Interviewer: How does an antibody grip a site that mixes oily side chains, opposite charges and exposed backbone? Our target is a YgiT-type zinc finger domain protein.

Target sequence: MKCMYCQGEMERGTAPFHIDRKSYHLMLDTIPAWVCAQCGEVYFDEAEADTIQQIIRAVDEKTEKMSVSV

Starting antibody Fv: VH: QVQLVQSGAEVKKPGASVKVSCKASGYTFTKSFINWVRQAPRQGLEWMGMIATGFDTTRYAQKFKDRVTMTRDTSTSTVYMELSSLRSEDTAVYYCARHYLGDGITRLDYWGQGTLVTVSS VL: DIVMTQTPLSLSVTPGQPASISCRSSESLPEKNGFSLLYWYLHKPGQPPQLLIYLASFQASGVPDRFSGSGSGTDFTLKISRVEAEDVGVYYCMQESEDSITFGGGTKVEIK

Co-folded model of the target and the binder:
Amino acid sequence: MKCMYCQGEMERGTAPFHIDRKSYHLMLDTIPAWVCAQCGEVYFDEAEADTIQQIIRAVDEKTEKMSVSV
Amino acid sequence: QVQLVQSGAEVKKPGASVKVSCKASGYTFTKSFINWVRQAPRQGLEWMGMIATGFDTTRYAQKFKDRVTMTRDTSTSTVYMELSSLRSEDTAVYYCARHYLGDGITRLDYWGQGTLVTVSS
Amino acid sequence: DIVMTQTPLSLSVTPGQPASISCRSSESLPEKNGFSLLYWYLHKPGQPPQLLIYLASFQASGVPDRFSGSGSGTDFTLKISRVEAEDVGVYYCMQESEDSITFGGGTKVEIK
Repeated sequence: MKCMYCQGEMERGTAPFHIDRKSYHLMLDTIPAWVCAQCGEVYFDEAEADTIQQIIRAVDEKTEKMSVSV
Repeated sequence: QVQLVQSGAEVKKPGASVKVSCKASGYTFTKSFINWVRQAPRQGLEWMGMIATGFDTTRYAQKFKDRVTMTRDTSTSTVYMELSSLRSEDTAVYYCARHYLGDGITRLDYWGQGTLVTVSS
Repeated sequence: DIVMTQTPLSLSVTPGQPASISCRSSESLPEKNGFSLLYWYLHKPGQPPQLLIYLASFQASGVPDRFSGSGSGTDFTLKISRVEAEDVGVYYCMQESEDSITFGGGTKVEIK
């Protein structure tokens, strides 16, 4: 697997995932990932990406419910 | 605090070259690509290329590849964009913009203030 | 290169009303980590472009809740739920691929 940005070799490791949303800040510390040996760019496999998206979707839904009470 | 500070406005004649600088601060300089984007009067944004700040990689848009050169100086956290064989159509505001590596999500999140380059006879 | 086509070219909006901007790509956009590599920027007069939305649907830091992005494949949308005077400017979509970064042609938003 080659890095999209620098064509470096991808190595198996871990990386954090971090995202800001309107009502919360999400940090996942140690996610299995491919990391470019040259530039450090991070690539998650489909399983990890699906899990991250499901987490974001669930937290969006829960936090939206809390904000409707006004 | 992330900041990109560009060199001042320039006036050039057709056929000359211009070299614009972009000094970065507030983050790990070598963990980035610096992109160059320009906007000609009454036109949209146009990507020119990017340079890695921590390793030997550049990519130029096909339109500019024969005229643009991007370089870096890690000791001053500065990137340079040089455009040669200037034409009046190269009159534009030139921006540098950061692509920080390792988060997998944000692109061109911080921009320099822009540098006006005017090409006139 | 992937061509990005924005519609409309301009919007004149009554304050407080919604606005919607479409961005269509000439081919399906690449994905990274399951996210479309599609971004929205606002270019206000006298300022550098400002990132609003990254990866099609995520708000950048400090961006008001009234901005939202959606879409996948070739069709993407930026919505402003209630346009305010400070939202005036030109909105651009941007894609990135292995070969290049390209911007849409821009959508000018004005208050009427």

Designer: It has to cover nonpolar surface while giving buried polar groups new partners. Nothing here is measured: the structures are computed, as are the scores behind each outcome. Binder residues carry HC or LC for heavy or light chain, and the rest are the target's. Numbering is sequential along each chain.

Interviewer: What does HC I105L do in CDR-H3?

Designer: It scores far above the start and becomes the incumbent. HC Ile105 touches Phe17 and Ile19, whereas leucine touches only Phe17. Elsewhere, HC Arg59 gains packing and a hydrogen bond with Tyr5, HC Phe33 reaches Cys6, and HC Leu101 leaves Cys39. The benefit may come from the interface settling differently.

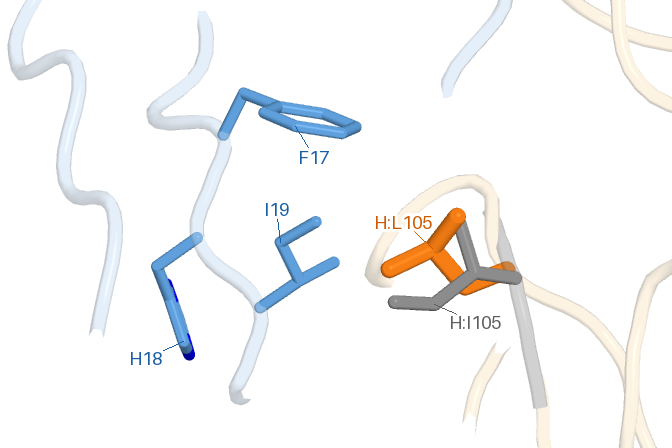
HC I105L beside target Phe17, His18 and Ile19, with the old side chain gray, the new orange and the target blue. Throughout, dashed lines are the polar contacts of just the one model drawn; the text goes by what most predictions agree on, which may be fewer bonds.

Interviewer: Building on that, HC G102R/LC K32F?

Designer: The design is far inferior by the score, with no reliable pose. In the incumbent, the HC Gly102 backbone hydrogen-bonds to Glu41, while LC Lys32 in CDR-L1 forms a salt bridge with it. Either edit could disturb that arrangement.

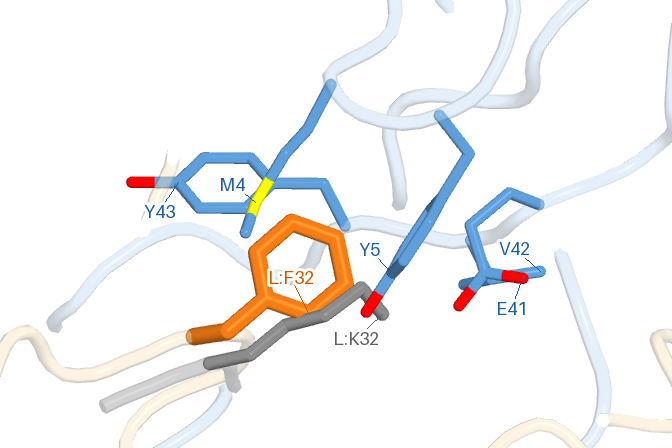
LC K32F with target Tyr5, Glu41 and Tyr43.

Interviewer: And LC K32R alone?

Designer: The modelled interface deteriorates sharply. Arginine keeps the Glu41 salt bridge but loses lysine's hydrogen bond to the Val42 backbone, and the backbones of HC Gly102 and HC Asp103 release Glu41. Positive charge appears insufficient; the broader guanidinium group probably fits poorly.

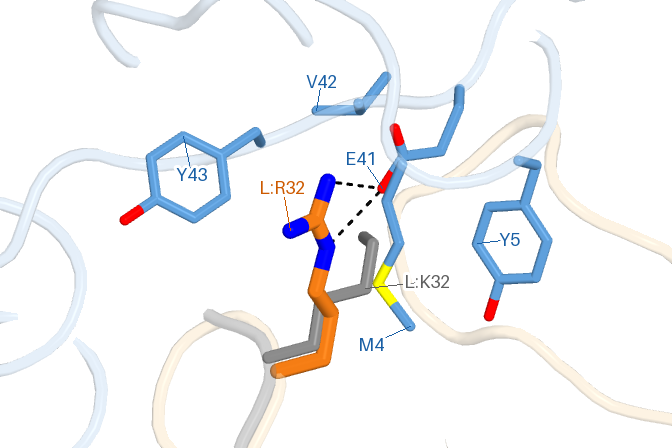
LC K32R with target Glu41, Val42 and Tyr43.

Interviewer: What about HC T106V/LC K32R?

Designer: It scores far below the incumbent. Valine in CDR-H3 still lies against Tyr5 but lacks the hydroxyl that hydrogen-bonds to it. Arginine repeats its earlier losses, so valine's own effect is unclear.

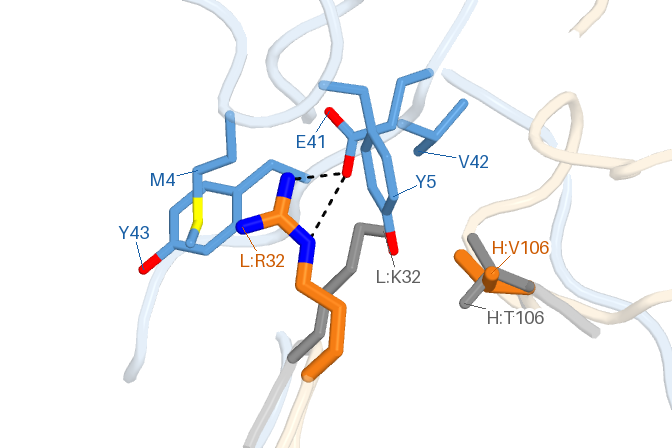
HC T106V/LC K32R near target Tyr5 and Glu41.

Interviewer: How does HC G104L/LC F35D fare?

Designer: Far below the incumbent, and its placement is uncertain. HC Gly104 normally offers Glu41 a backbone hydrogen bond, and LC Phe35 in CDR-L1 covers Phe17, Gln53 and Ile56. Crowding the loop or putting charge on that largely oily patch could be responsible.

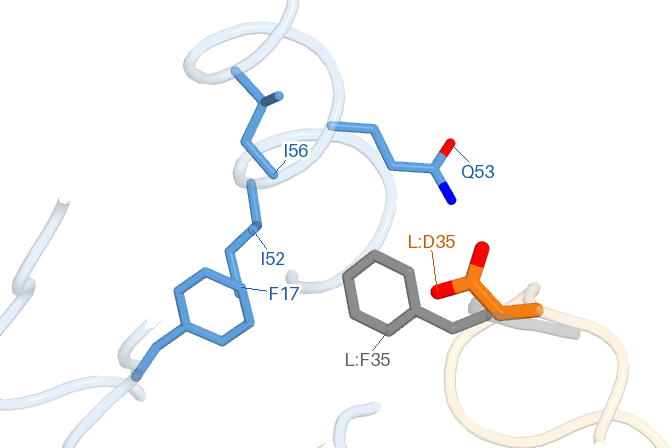
LC F35D with target Phe17, Gln53 and Ile56.

Interviewer: In CDR-L2, what does LC S57K do?

Designer: It is inferior by the score. The backbone hydrogen bond to Arg21 survives, but serine's side-chain bond goes without replacement. HC Arg59 also loses its bonds to the Met4 and Tyr5 backbones, so the cost may not be purely local.

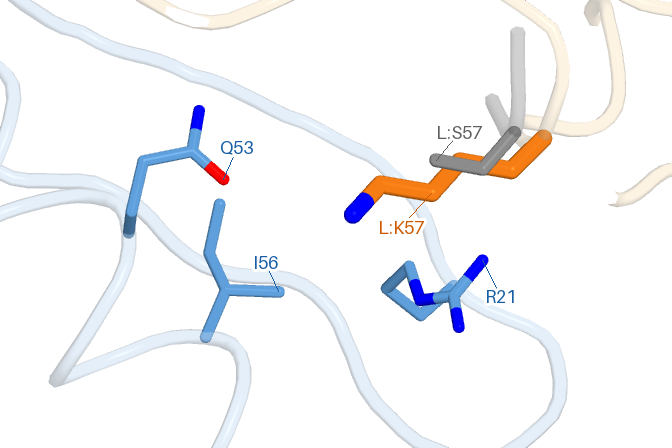
LC S57K with target Arg21, Gln53 and Ile56.

Interviewer: And LC K32F by itself?

Designer: The modelled interface deteriorates greatly. The ring rests against Met4, Tyr5, Glu41 and Tyr43, but both the salt bridge and the Val42 hydrogen bond vanish. Packing apparently cannot replace those polar links.

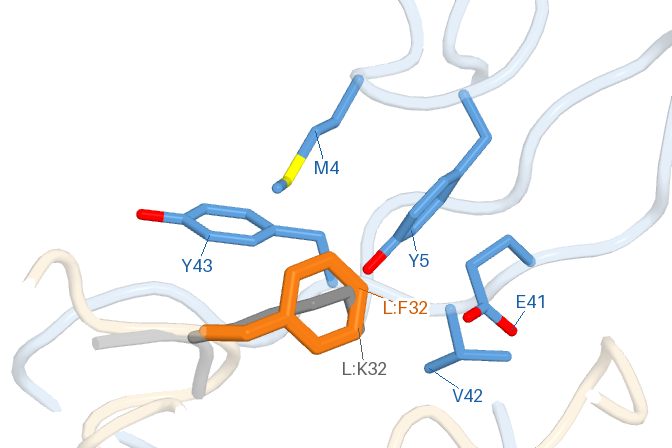
LC K32F among target Met4, Glu41 and Val42.

Interviewer: What happens with HC G102R/LC K32R?

Designer: It scores far below the incumbent. Two partners of Glu41 change together, and the pose is too uncertain to read new contacts. LC K32R is already costly alone, so this says little about HC Arg102.

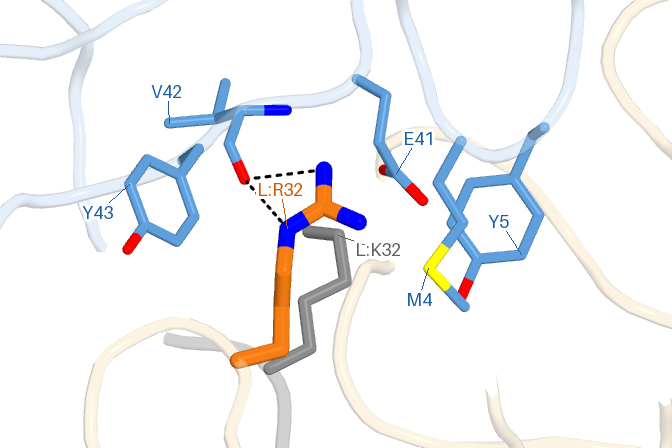
LC K32R beside target Tyr5, Glu41 and Val42.

Interviewer: How about HC F55M/HC G102A/LC F35L?

Designer: That design is far inferior by the score and has no dependable pose. It removes the CDR-H2 ring covering Cys6, Gln38 and Cys39, the CDR-L1 ring on Phe17, and a glycine beside Glu41. Their contributions cannot be separated.

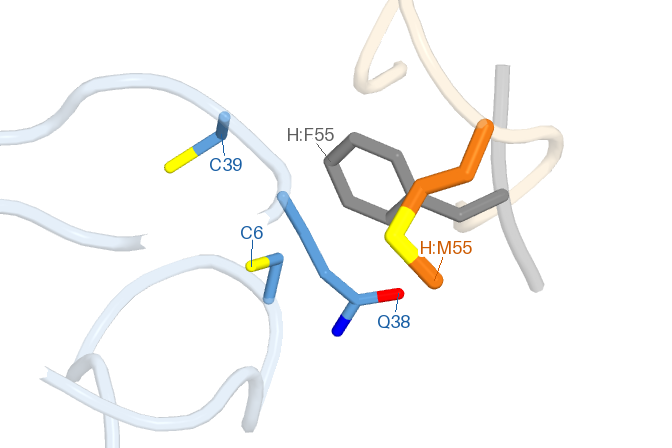
HC F55M with target Cys6, Gln38 and Cys39.

Interviewer: And HC T106L/LC K32I?

Designer: It falls far below the incumbent, with no trustworthy placement. The hydroxyl serving Tyr5 and the amine serving Glu41 both give way to hydrocarbon, plausibly leaving polar groups unsatisfied.

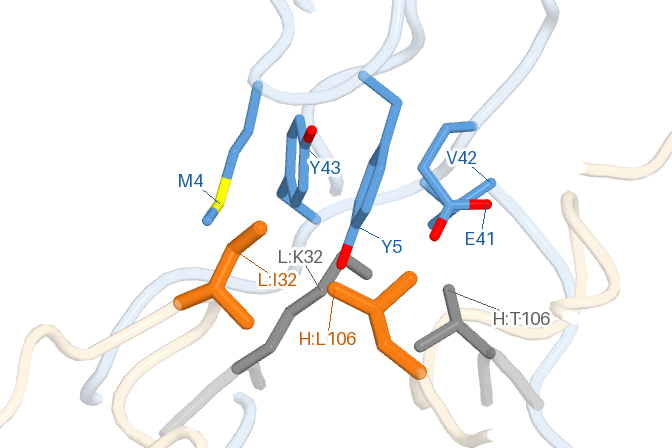
HC T106L/LC K32I near target Tyr5 and Glu41.

Interviewer: What comes of HC T58I/LC F58L?

Designer: The modelled interface improves, and both edits carry forward. HC position 58, in CDR-H2, has no stable target contact either way. In CDR-L2, leucine keeps Ile19 but gives up the ring's contacts with Arg21 and Ile56. LC Asn33 trades Tyr43 packing for a backbone hydrogen bond to Gln53. These contacts do not clearly explain the gain.

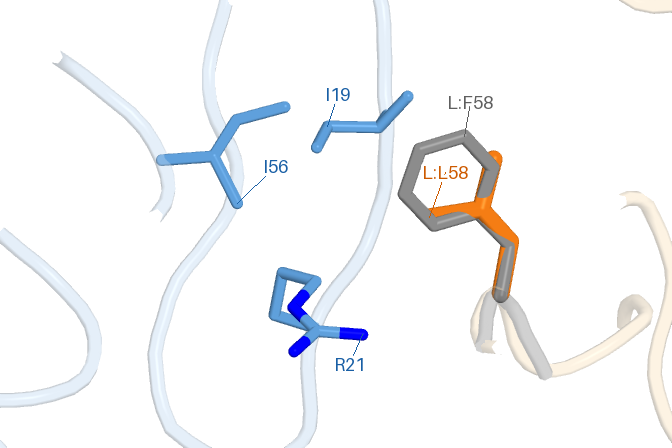
LC F58L with target Ile19, Arg21 and Ile56.

Interviewer: What about HC F33A/HC F55G/LC E96I?

Designer: It scores below the new incumbent. Removing the CDR-H1 and CDR-H2 rings strips packing around Tyr5 and Cys6, while the CDR-L3 edit removes a hydrogen bond to Tyr5. New contacts, including HC Ala52 on Cys6 and HC Lys31 on Cys39, may partly compensate.

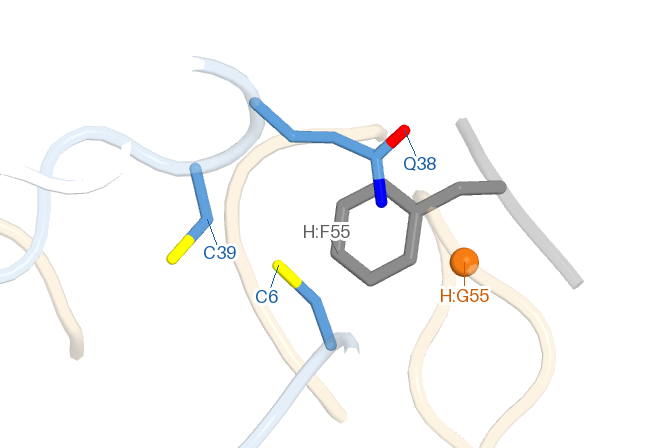
HC F55G beside target Cys6, Gln38 and Cys39.

Interviewer: How does LC K32R/LC L58F compare?

Designer: It is far inferior by the score. The restored ring regains Arg21 and Ile56, but arginine again misses the Val42 backbone. Given its effect alone, LC K32R is the likelier main cause.

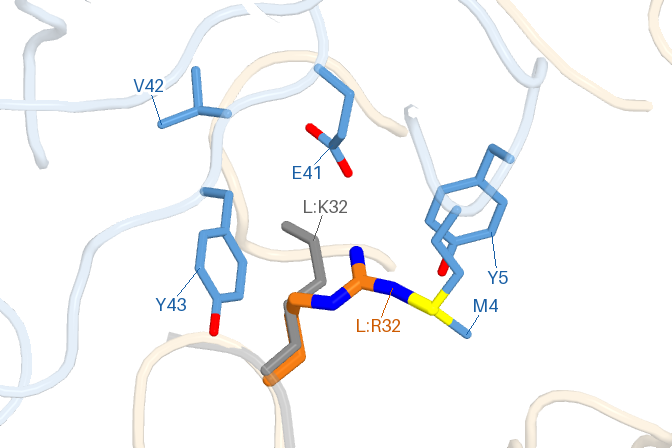
LC K32R with target Met4, Val42 and Tyr43.

Interviewer: And HC G102R/LC K32R on this incumbent?

Designer: The modelled interface deteriorates severely. HC Arg102 only grazes Cys39 and Gly40, losing glycine's bond to Glu41. LC Arg32 keeps the salt bridge but hydrogen-bonds to Tyr43 instead of Val42. Geometry seems to matter more than added charge.

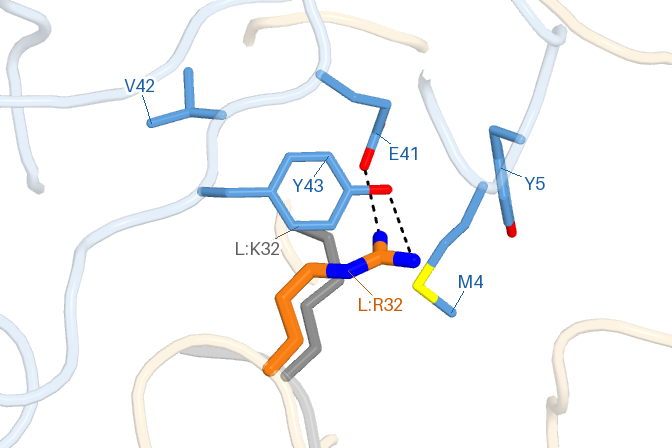
LC K32R near target Glu41, Val42 and Tyr43.

Interviewer: What does LC L29V/LC P30L/LC S57R do?

Designer: It is superior by the score and becomes the incumbent. In CDR-L1, LC Val29 makes no lasting target contact, like its predecessor, while LC Leu30 reaches Met4, which proline does not. LC Arg57 keeps the backbone bond to Arg21 and adds a hydrogen bond to Gln53, unlike lysine there. Either new contact could help, but no edit is isolated.

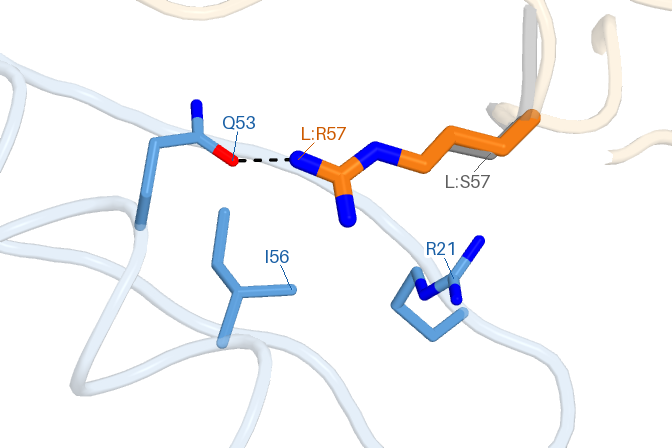
LC S57R with target Arg21, Gln53 and Ile56.

Interviewer: And HC G102V?

Designer: It scores far below the incumbent. Valine holds no steady contact, and HC positions 102 and 103 both lose their backbone bonds to Glu41. Glycine probably permits a loop shape that side chains disfavor, consistent with the alanine and arginine designs.

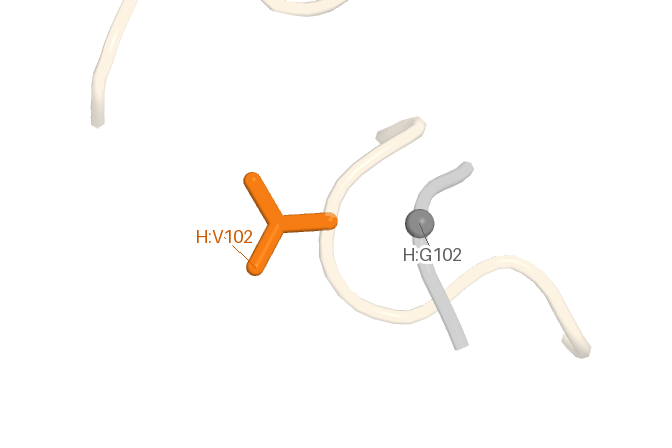
HC G102V, with the old binder laid onto the new pose.

Interviewer: Which design is best overall?

Designer: The one carrying HC T58I/I105L and LC L29V/P30L/S57R/F58L. It scores far above the start, with a confidently predicted interface.

Its sequence: VH: QVQLVQSGAEVKKPGASVKVSCKASGYTFTKSFINWVRQAPRQGLEWMGMIATGFDTIRYAQKFKDRVTMTRDTSTSTVYMELSSLRSEDTAVYYCARHYLGDGLTRLDYWGQGTLVTVSS VL: DIVMTQTPLSLSVTPGQPASISCRSSESVLEKNGFSLLYWYLHKPGQPPQLLIYLARLQASGVPDRFSGSGSGTDFTLKISRVEAEDVGVYYCMQESEDSITFGGGTKVEIK

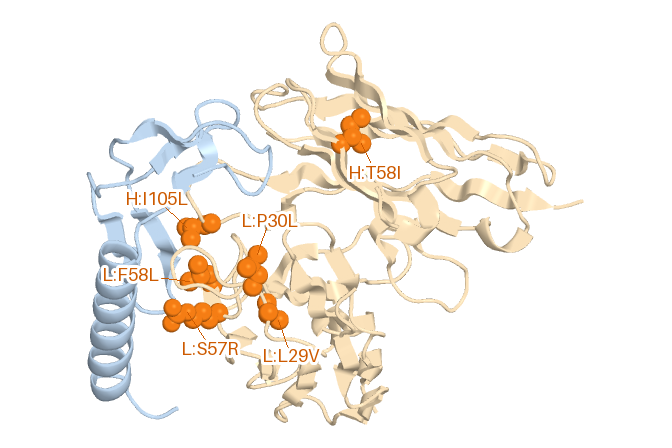
The whole final complex, target pale blue and binder pale orange, with side chains that differ from the start as orange spheres.

Interviewer: So what does this target want from a binder?

Designer: The predictions chiefly favor a precise polar fit around Glu41: lysine at LC 32, which also bonds to the Val42 backbone, and glycine at HC 102, within a run of backbone hydrogen bonds extending to HC Gly104.

With less certainty, since the evidence comes from combined edits, they favor hydrogen-bonding partners for Tyr5 at HC Thr106 and LC Glu96, rings near Cys6 at HC Phe33 and HC Phe55, and LC Phe35 against Phe17. Leucine is preferred to isoleucine at HC 105. The best design also places LC Leu30 on Met4, LC Leu58 on Ile19 and LC Arg57 by Gln53.

They disfavor adding a side chain at HC 102, stripping those rings, or replacing LC Lys32, even with arginine of the same charge.